The starting design is a 93-residue minibinder set against a phosphopantetheine-binding protein from Streptosporangiaceae. Nothing here has been assayed: all structures and all effects on binding are a model's predictions.

Target sequence: MGDGVREGVIALLRESLQIEPGDDGSQDLSERGITSFQSVVLLMALEERFGITVPDDVLMLENFLTVDRIVTLVESLRDAPGLESPRAHG

Starting binder: LSLEELKEEFKEKLKAAAESGDEEEIFSLFTNVISQFLDFVFSDGGFGGGSSSDLLRIFLLFFFFDDDENEFFDKNIFFLVMIFREIVRERLQ

Structure prediction before any mutation:
């Protein structure tokens, strides 16, 4: 059941950024008009919508280039909620 | 120094550093502009405890909303975000 994440990502692109993502989830979103500024707005919206925190390790532009990449990122963070949890070193 | 003057100084220096490919200068410029922005916000006294994300939104809107896209920013915006989050984290503990 991955439809909820993908639909949520598409809704954020449409509602928060006014971007139509198209049918092909592998298409570069910059070709659809997304800017680097909007990619950071999208990051913040994803964290709020899905209750996740994107770690610095994966905070890179290539993870936000396409709908498919964004969906994969969100799903990986939701499937392992402990990754957003405690830094037990210390 | 006003936030508008900080914005213009940052934009001029970043353009020059990006053209020369001086990564240490770029890191220093990001660190400096973020620190001065936060100094301004917290010195105003009435901002109210926003989250790191709230502060980032305000920073990006002020510094980047009405700017032309810069290819260097496109490549480095998430690096800027990482530096921002670390500085805010240190300030807010």
């Amino acid at each position: 059941m991955g439809d909820g994440v993908r639909e949520g990502v598409i809704a954020l692109l449409r509602e928060s950024l006014q971007i139509e993502p198209g049918d092909d989830g592998s298409q570069d979103l910059s070709e659809r008009g997304i800017t680097s500024f909007q990619s950071v707005v999208l990051l913040m919206a994803l964290e709020e919508r899905f209750g996740i925190t994107v770690p610095d390790d994966v905070l890179m532009l290539e993870n936000f280039l396409t709908v498919d990449r964004i969906v994969t990122l969100v799903e990986s963070l939701r499937d392992a909620p402990g990754l957003e949890s405690p830094r037990a070193h210390g | 120094l006003s936030l508008e003057e900080l914005k213009e100084e940052f934009k001029e220096k970043l353009k020059a550093a990006a053209e020369s490919g001086d990564e240490e200068e770029i890191f220093s410029l990001f660190t400096n502009v973020i620190s001065q922005f936060l100094d301004f916000v917290f010195s105003d006294g009435g901002f109210g405890g926003g989250s790191s994300s709230d502060l980032l939104r305000i920073f990006l809107l002020f510094f980047f909303f009405d700017d032309d896209e810069n290819e260097f920013f496109d490549k480095n915006i998430f690096f800027l975000v990482m530096i921002f989050r670390e500085i805010v984290r240190e300030r807010l503990q």

The binder presents its third and fourth helices to a largely hydrophobic surface. From helix 3, S53, L56 and R57 lie against target M44, while L60 and L61 cover target F37, with L60 also reaching V40. On helix 4, D74 hydrogen-bonds to target S36, I77 rests on S36 and V40, and V81 meets V40 and L59. Binder F78 sits among target S39, V40, L43, L59, M60, L61 and F64. Farther along, M82 touches target D56 and L59, and R85 forms a salt bridge with D56 and a hydrogen bond to the backbone of V54.

Each mutant is compared with its parent, the best design up to that point.

## Mutant 1: V81W and R85L

Together, V81W and R85L are predicted to impair binding severely. The mutant cannot be placed on the target with confidence, so only the parent's contacts offer clues. Tryptophan may be too large for the space valine fills against target V40 and L59, and leucine can make neither of arginine's polar bonds to D56 and V54. Either substitution could be responsible, and both are dropped.

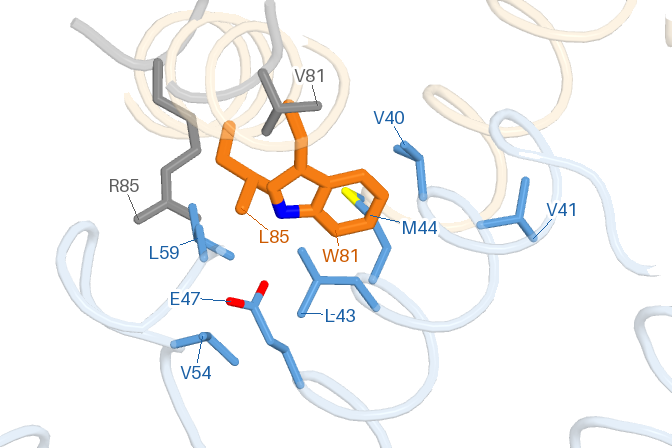
V81W and R85L near target V40, V54 and L59, with old side chains gray, new ones orange and target residues blue. Each close-up shows one of several predicted models, with close polar atoms joined by dashes; the description keeps to bonds found in a majority of the models.

## Mutant 2: L61F and R85F

The pair L61F and R85F is also predicted to impair binding greatly, again leaving the pose uncertain. Binder position 61 gains bulk where it met target F37, while position 85 trades a charged hydrogen-bond donor for a ring. Both mutants so far remove R85, which suggests that its polar bonds matter, although neither tests it alone. The starting design remains the parent.

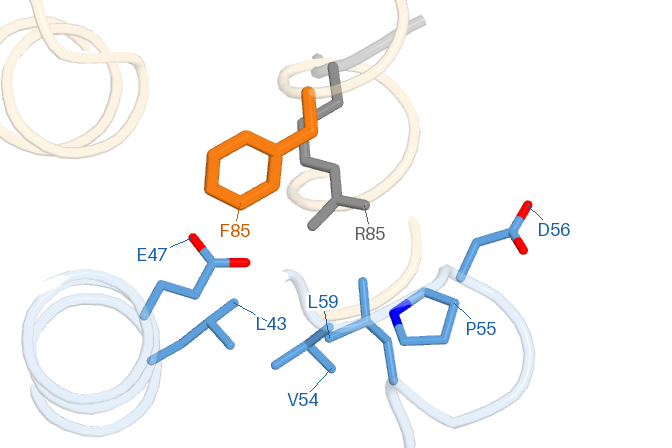
R85F beside target E47, V54, D56 and L59.

## Mutant 3: D74S and I77V

With D74S and I77V, predicted binding is essentially unchanged. Serine preserves the hydrogen bond to target S36, and the shorter valine keeps V40 but gives up S36. Meanwhile D68, in a binder loop, gains hydrogen bonds to target T35 and the backbone of F37, perhaps offsetting the lost packing. Neither substitution is kept.

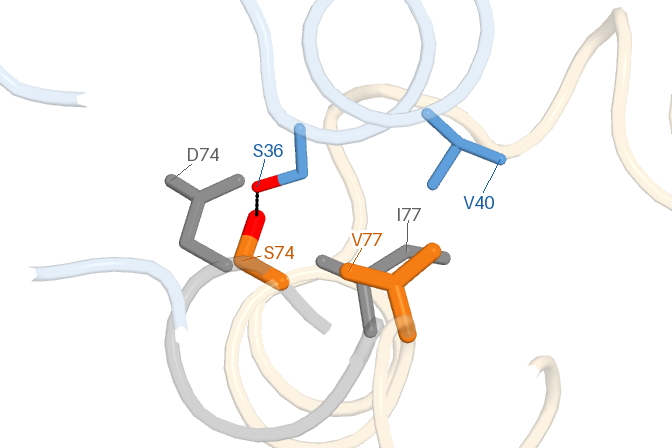
I77V and D74S next to target S36 and V40.

## Mutant 4: S53D and M82R

Combining S53D with M82R is predicted to improve binding. Arginine at 82 forms a salt bridge with target D56, which methionine could only lean against, though the contact with L59 goes. Binder R85 releases D56 and V54, and binder L56 leaves target M44. The aspartate at 53 still touches M44 but brings a negative charge close to target E47. The new salt bridge is therefore the more plausible benefit, but the pair is not separated. Both substitutions enter the parent.

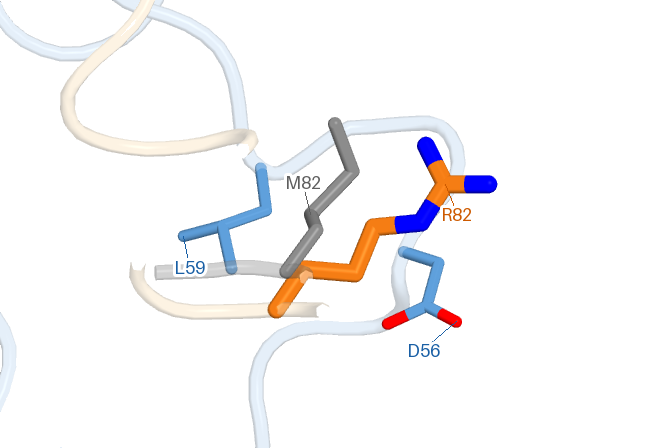
M82R with target D56 and L59.

## Mutant 5: F73L and D74K

F73L and D74K are predicted to improve binding further. On helix 4, F73 had no persistent contact, and leucine only grazes target S36. Lysine at 74 gives up the hydrogen bond to S36 and brushes S36 and target L61. Such light contacts do not explain the gain, although replacing an acid with a base may suit a target rich in acidic residues. Both are carried forward. In this new parent, binder R85 pairs with target E47, R82 lies against D56 and L59, and binder L56 touches V40.

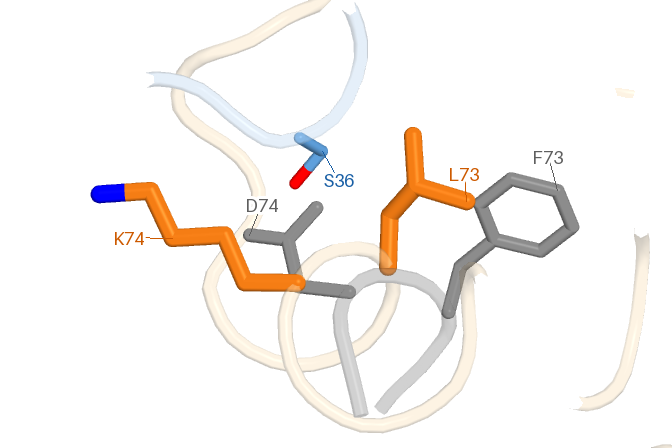
D74K and F73L around target S36.

## Mutant 6: L61I and D68R

The model predicts that L61I with D68R impairs binding. Isoleucine keeps the contact with target F37. The loop residue 68, previously without a lasting contact, now lies against target T35 and hydrogen-bonds to S36 through its backbone. These added contacts do not account for a loss. Possibly the β-branched isoleucine suits helix 3 less well, or the loop pays a price to reach the target. The parent stands.

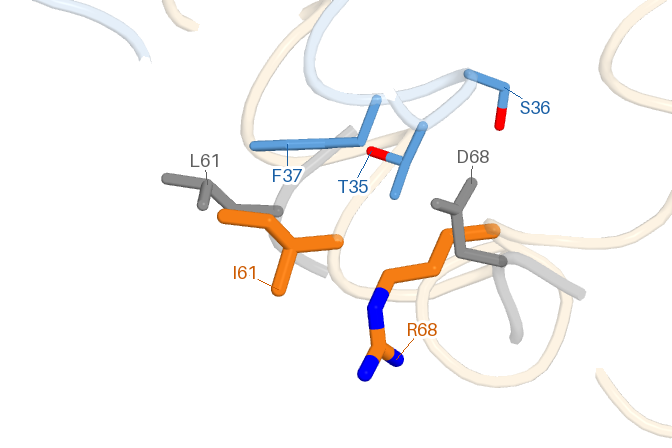
D68R and L61I alongside target T35, S36 and F37.

## Mutant 7: R57K and R85D

R57K and R85D are predicted to impair binding sharply, and no reliable pose emerges. Lysine is a conservative replacement for the arginine lying on target M44. Aspartate at 85, however, reverses the charge of a residue paired with target E47. Repulsion there is the likelier cause, and would agree with the earlier mutants lacking R85. Both substitutions are discarded.

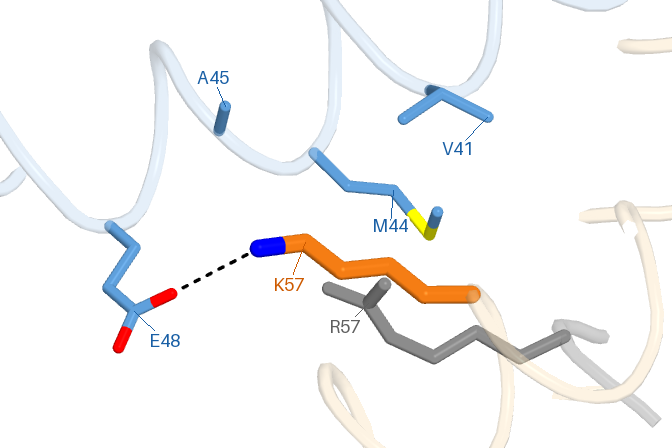
R57K near target V41, M44, A45 and E48.

## Mutant 8: L56Q, R57H and K74M

For the triple substitution L56Q, R57H and K74M, the prediction is greatly impaired binding, with the binder's placement in doubt. Glutamine puts a polar amide where leucine met target V40, and histidine offers less aliphatic surface than arginine for M44. Methionine removes a charge at the lightly engaged position 74. A poorer hydrophobic face on helix 3 is a reasonable inference, but no single cause can be assigned. None is retained.

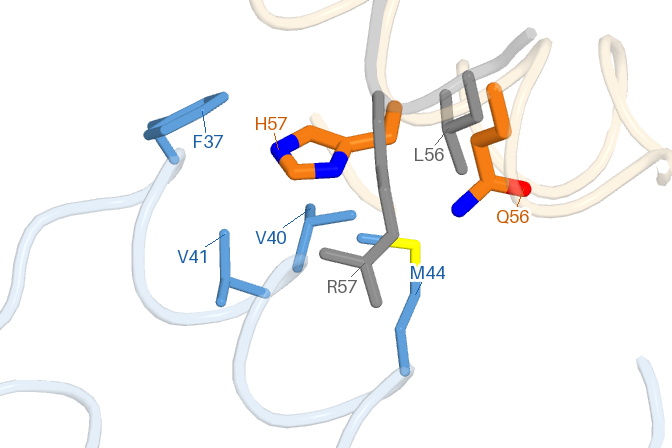
R57H and L56Q facing target F37, V40, V41 and M44.

## Mutant 9: L61M and I77L

L61M together with I77L is predicted to impair binding. Both residues keep their partners, target F37 for position 61 and S36 and V40 for position 77. The visible loss lies elsewhere, as binder R82 leaves target L59. Exchanging one hydrophobic shape for another may shift the helices enough to loosen a distant contact. The parent is unchanged.

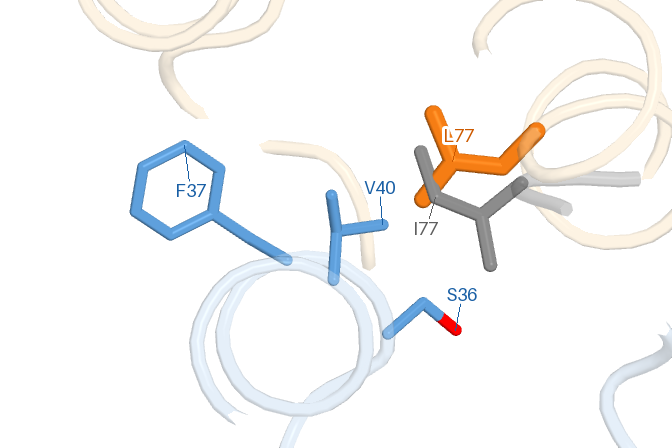
I77L against target S36, F37 and V40.

## Mutant 10: L73A and R82Q

Binding is predicted to be strongly impaired by L73A and R82Q. Alanine skims target S36 much as leucine did. Glutamine stays against target D56 and L59 and even adds hydrogen bonds to their backbones, so the contacts give no clear reason for so large a drop. Loss of the positive charge near D56 is one candidate, and loss of leucine's bulk on helix 4 is another. Neither substitution is adopted.

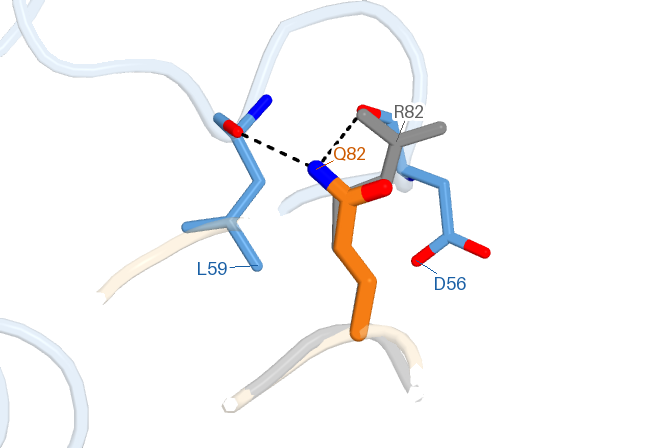
R82Q beside target D56 and L59.

## Mutant 11: K74R and R82N

K74R and R82N leave predicted binding about where it was. Arginine at 74 reaches a new salt bridge with target D28. Asparagine at 82 maintains contact with target D56 and L59 and hydrogen-bonds to the D56 backbone. A positive charge at 82 is thus dispensable in this setting: either the new bridge compensates, or the previous loss owed much to L73A. The parent keeps K74 and R82.

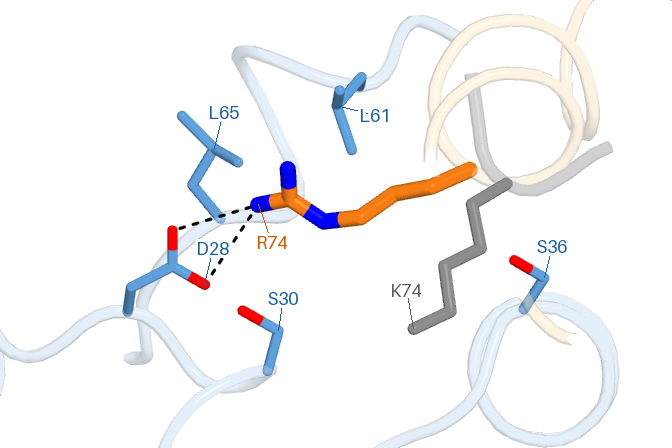
K74R among target D28, S30, S36, L61 and L65.

## Mutant 12: L60P and F78L

Introducing L60P and F78L is predicted to impair binding drastically, and the model finds no trustworthy arrangement for the complex. Proline, lacking a backbone NH, probably disrupts helix 3 just where it covers target F37 and V40. Leucine at 78 would fill less of the pocket lined by target L43, L59, M60, L61 and F64. Either could suffice, and both are set aside.

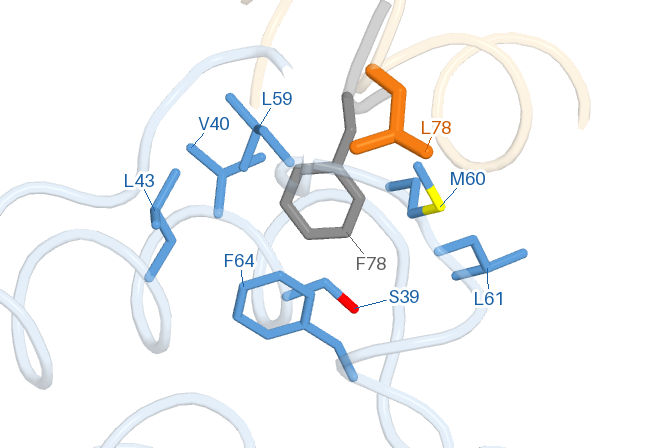
F78L, with the mutant laid onto the parent's pose, among target V40, L43, L59, M60, L61 and F64.

## Mutant 13: R57Y and F78H

The substitutions R57Y and F78H are predicted to impair binding. Tyrosine moves from target M44 to V41. Histidine still reaches target L59, M60, L61 and F64, but loses S39, V40 and L43 on the pocket's helical wall. A smaller, more polar ring appears to fill this site less well, though leaving M44 may also contribute. The parent is retained.

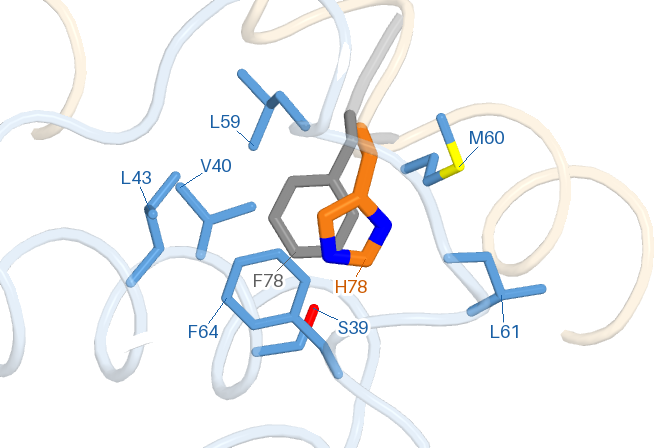
F78H surrounded by target S39, V40, L43, L59, M60, L61 and F64.

## Mutant 14: R57L and V88M

R57L paired with V88M is predicted to improve binding. Arginine at 57 touched target M44 without forming a salt bridge, whereas leucine spans both M44 and F37, a natural match for these nonpolar side chains. Position 88 on helix 4 has no stable target contact before or after. R57L is the likelier source of the gain, though an indirect effect of methionine remains possible. Both join the parent.

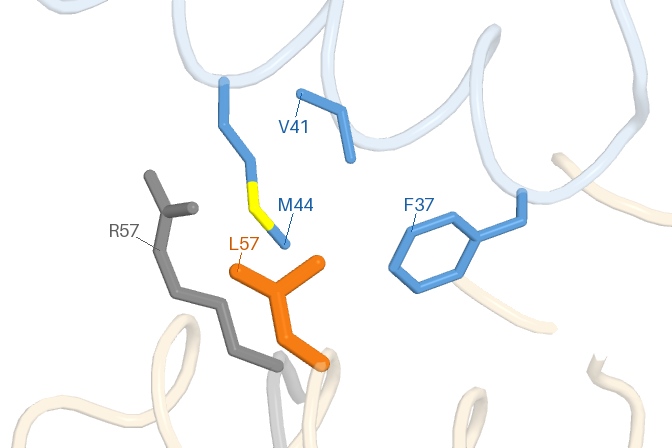
R57L with target F37, V41 and M44.

## Mutant 15: E24K, G50L and L61R

Taken together, E24K, G50L and L61R are predicted to improve binding. Neither position 24 on helix 2 nor position 50 in a loop makes lasting contact with the target. Arginine at 61 lies against target F37, as leucine did, and its long chain and flat guanidinium can suit an aromatic ring. With the partners unchanged, the contacts leave the gain unexplained. A more positive binder or a less flexible loop might contribute. All three are kept.

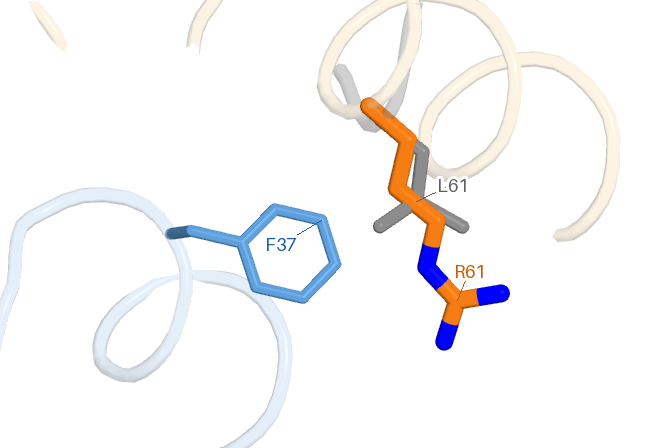
L61R next to target F37.

## Mutant 16: S43A and L80A

S43A and L80A are predicted to impair binding. Neither binder position, on helices 2 and 4 respectively, holds a contact with the target in parent or mutant. The effect is presumably indirect, perhaps because trimming leucine weakens the packing that supports helix 4. Both are dropped.

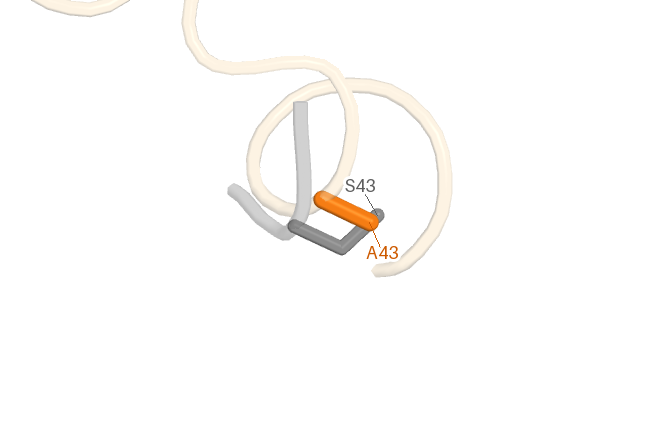
S43A in the binder, with no target residue close enough to be drawn.

## The final design

Mutant 15 is the best design overall, with a confidently modelled interface and predicted binding far better than the start. It carries E24K, G50L, S53D, R57L, L61R, F73L, D74K, M82R and V88M.

Final binder: LSLEELKEEFKEKLKAAAESGDEKEIFSLFTNVISQFLDFVFSDGGFGGLSSDDLLLIFLRFFFFDDDENEFLKKNIFFLVRIFREIMRERLQ

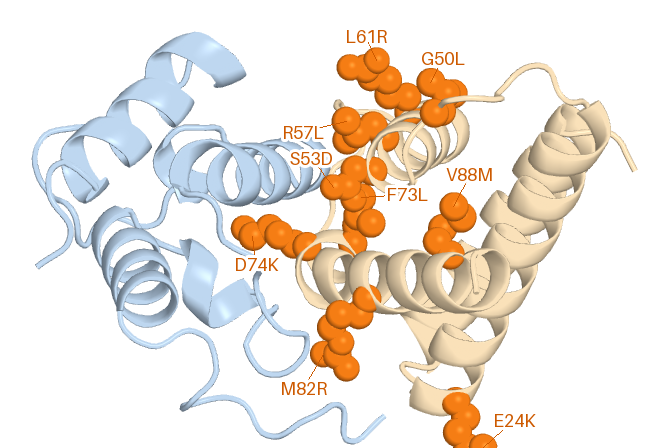
The final complex, with the target pale blue, the binder pale orange and side chains that differ from the start as orange spheres.

## What the target wants

The predictions favor a hydrophobic center with polar partners at its rim, though the grouped substitutions make each position's role an inference. Binder F78 supplies a large nonpolar ring for the pocket of target L43, L59, M60, L61 and F64. Aliphatic side chains at binder 56, 57, 60, 77 and 81 cover target F37, V40 and M44, with R61 also against F37 and L73 against S36.

At the rim, the favored design hydrogen-bonds to target S36 through E69 and meets the target's acids with arginines: R85 pairs with E47, R89 pairs with D56, and R82 lies along D56 and L59. Positions 74 and 82 accept some polar alternatives. Binder D53 and E86 remain near like charges, at target E47 and D56, so they are tolerated rather than shown to help.

The predictions argue against replacing R85 with an acidic or hydrophobic residue, shrinking F78, crowding position 81, making position 56 polar or putting proline into helix 3. They also advise care in trimming leucines such as L73 and L80, even where these have little or no contact with the target.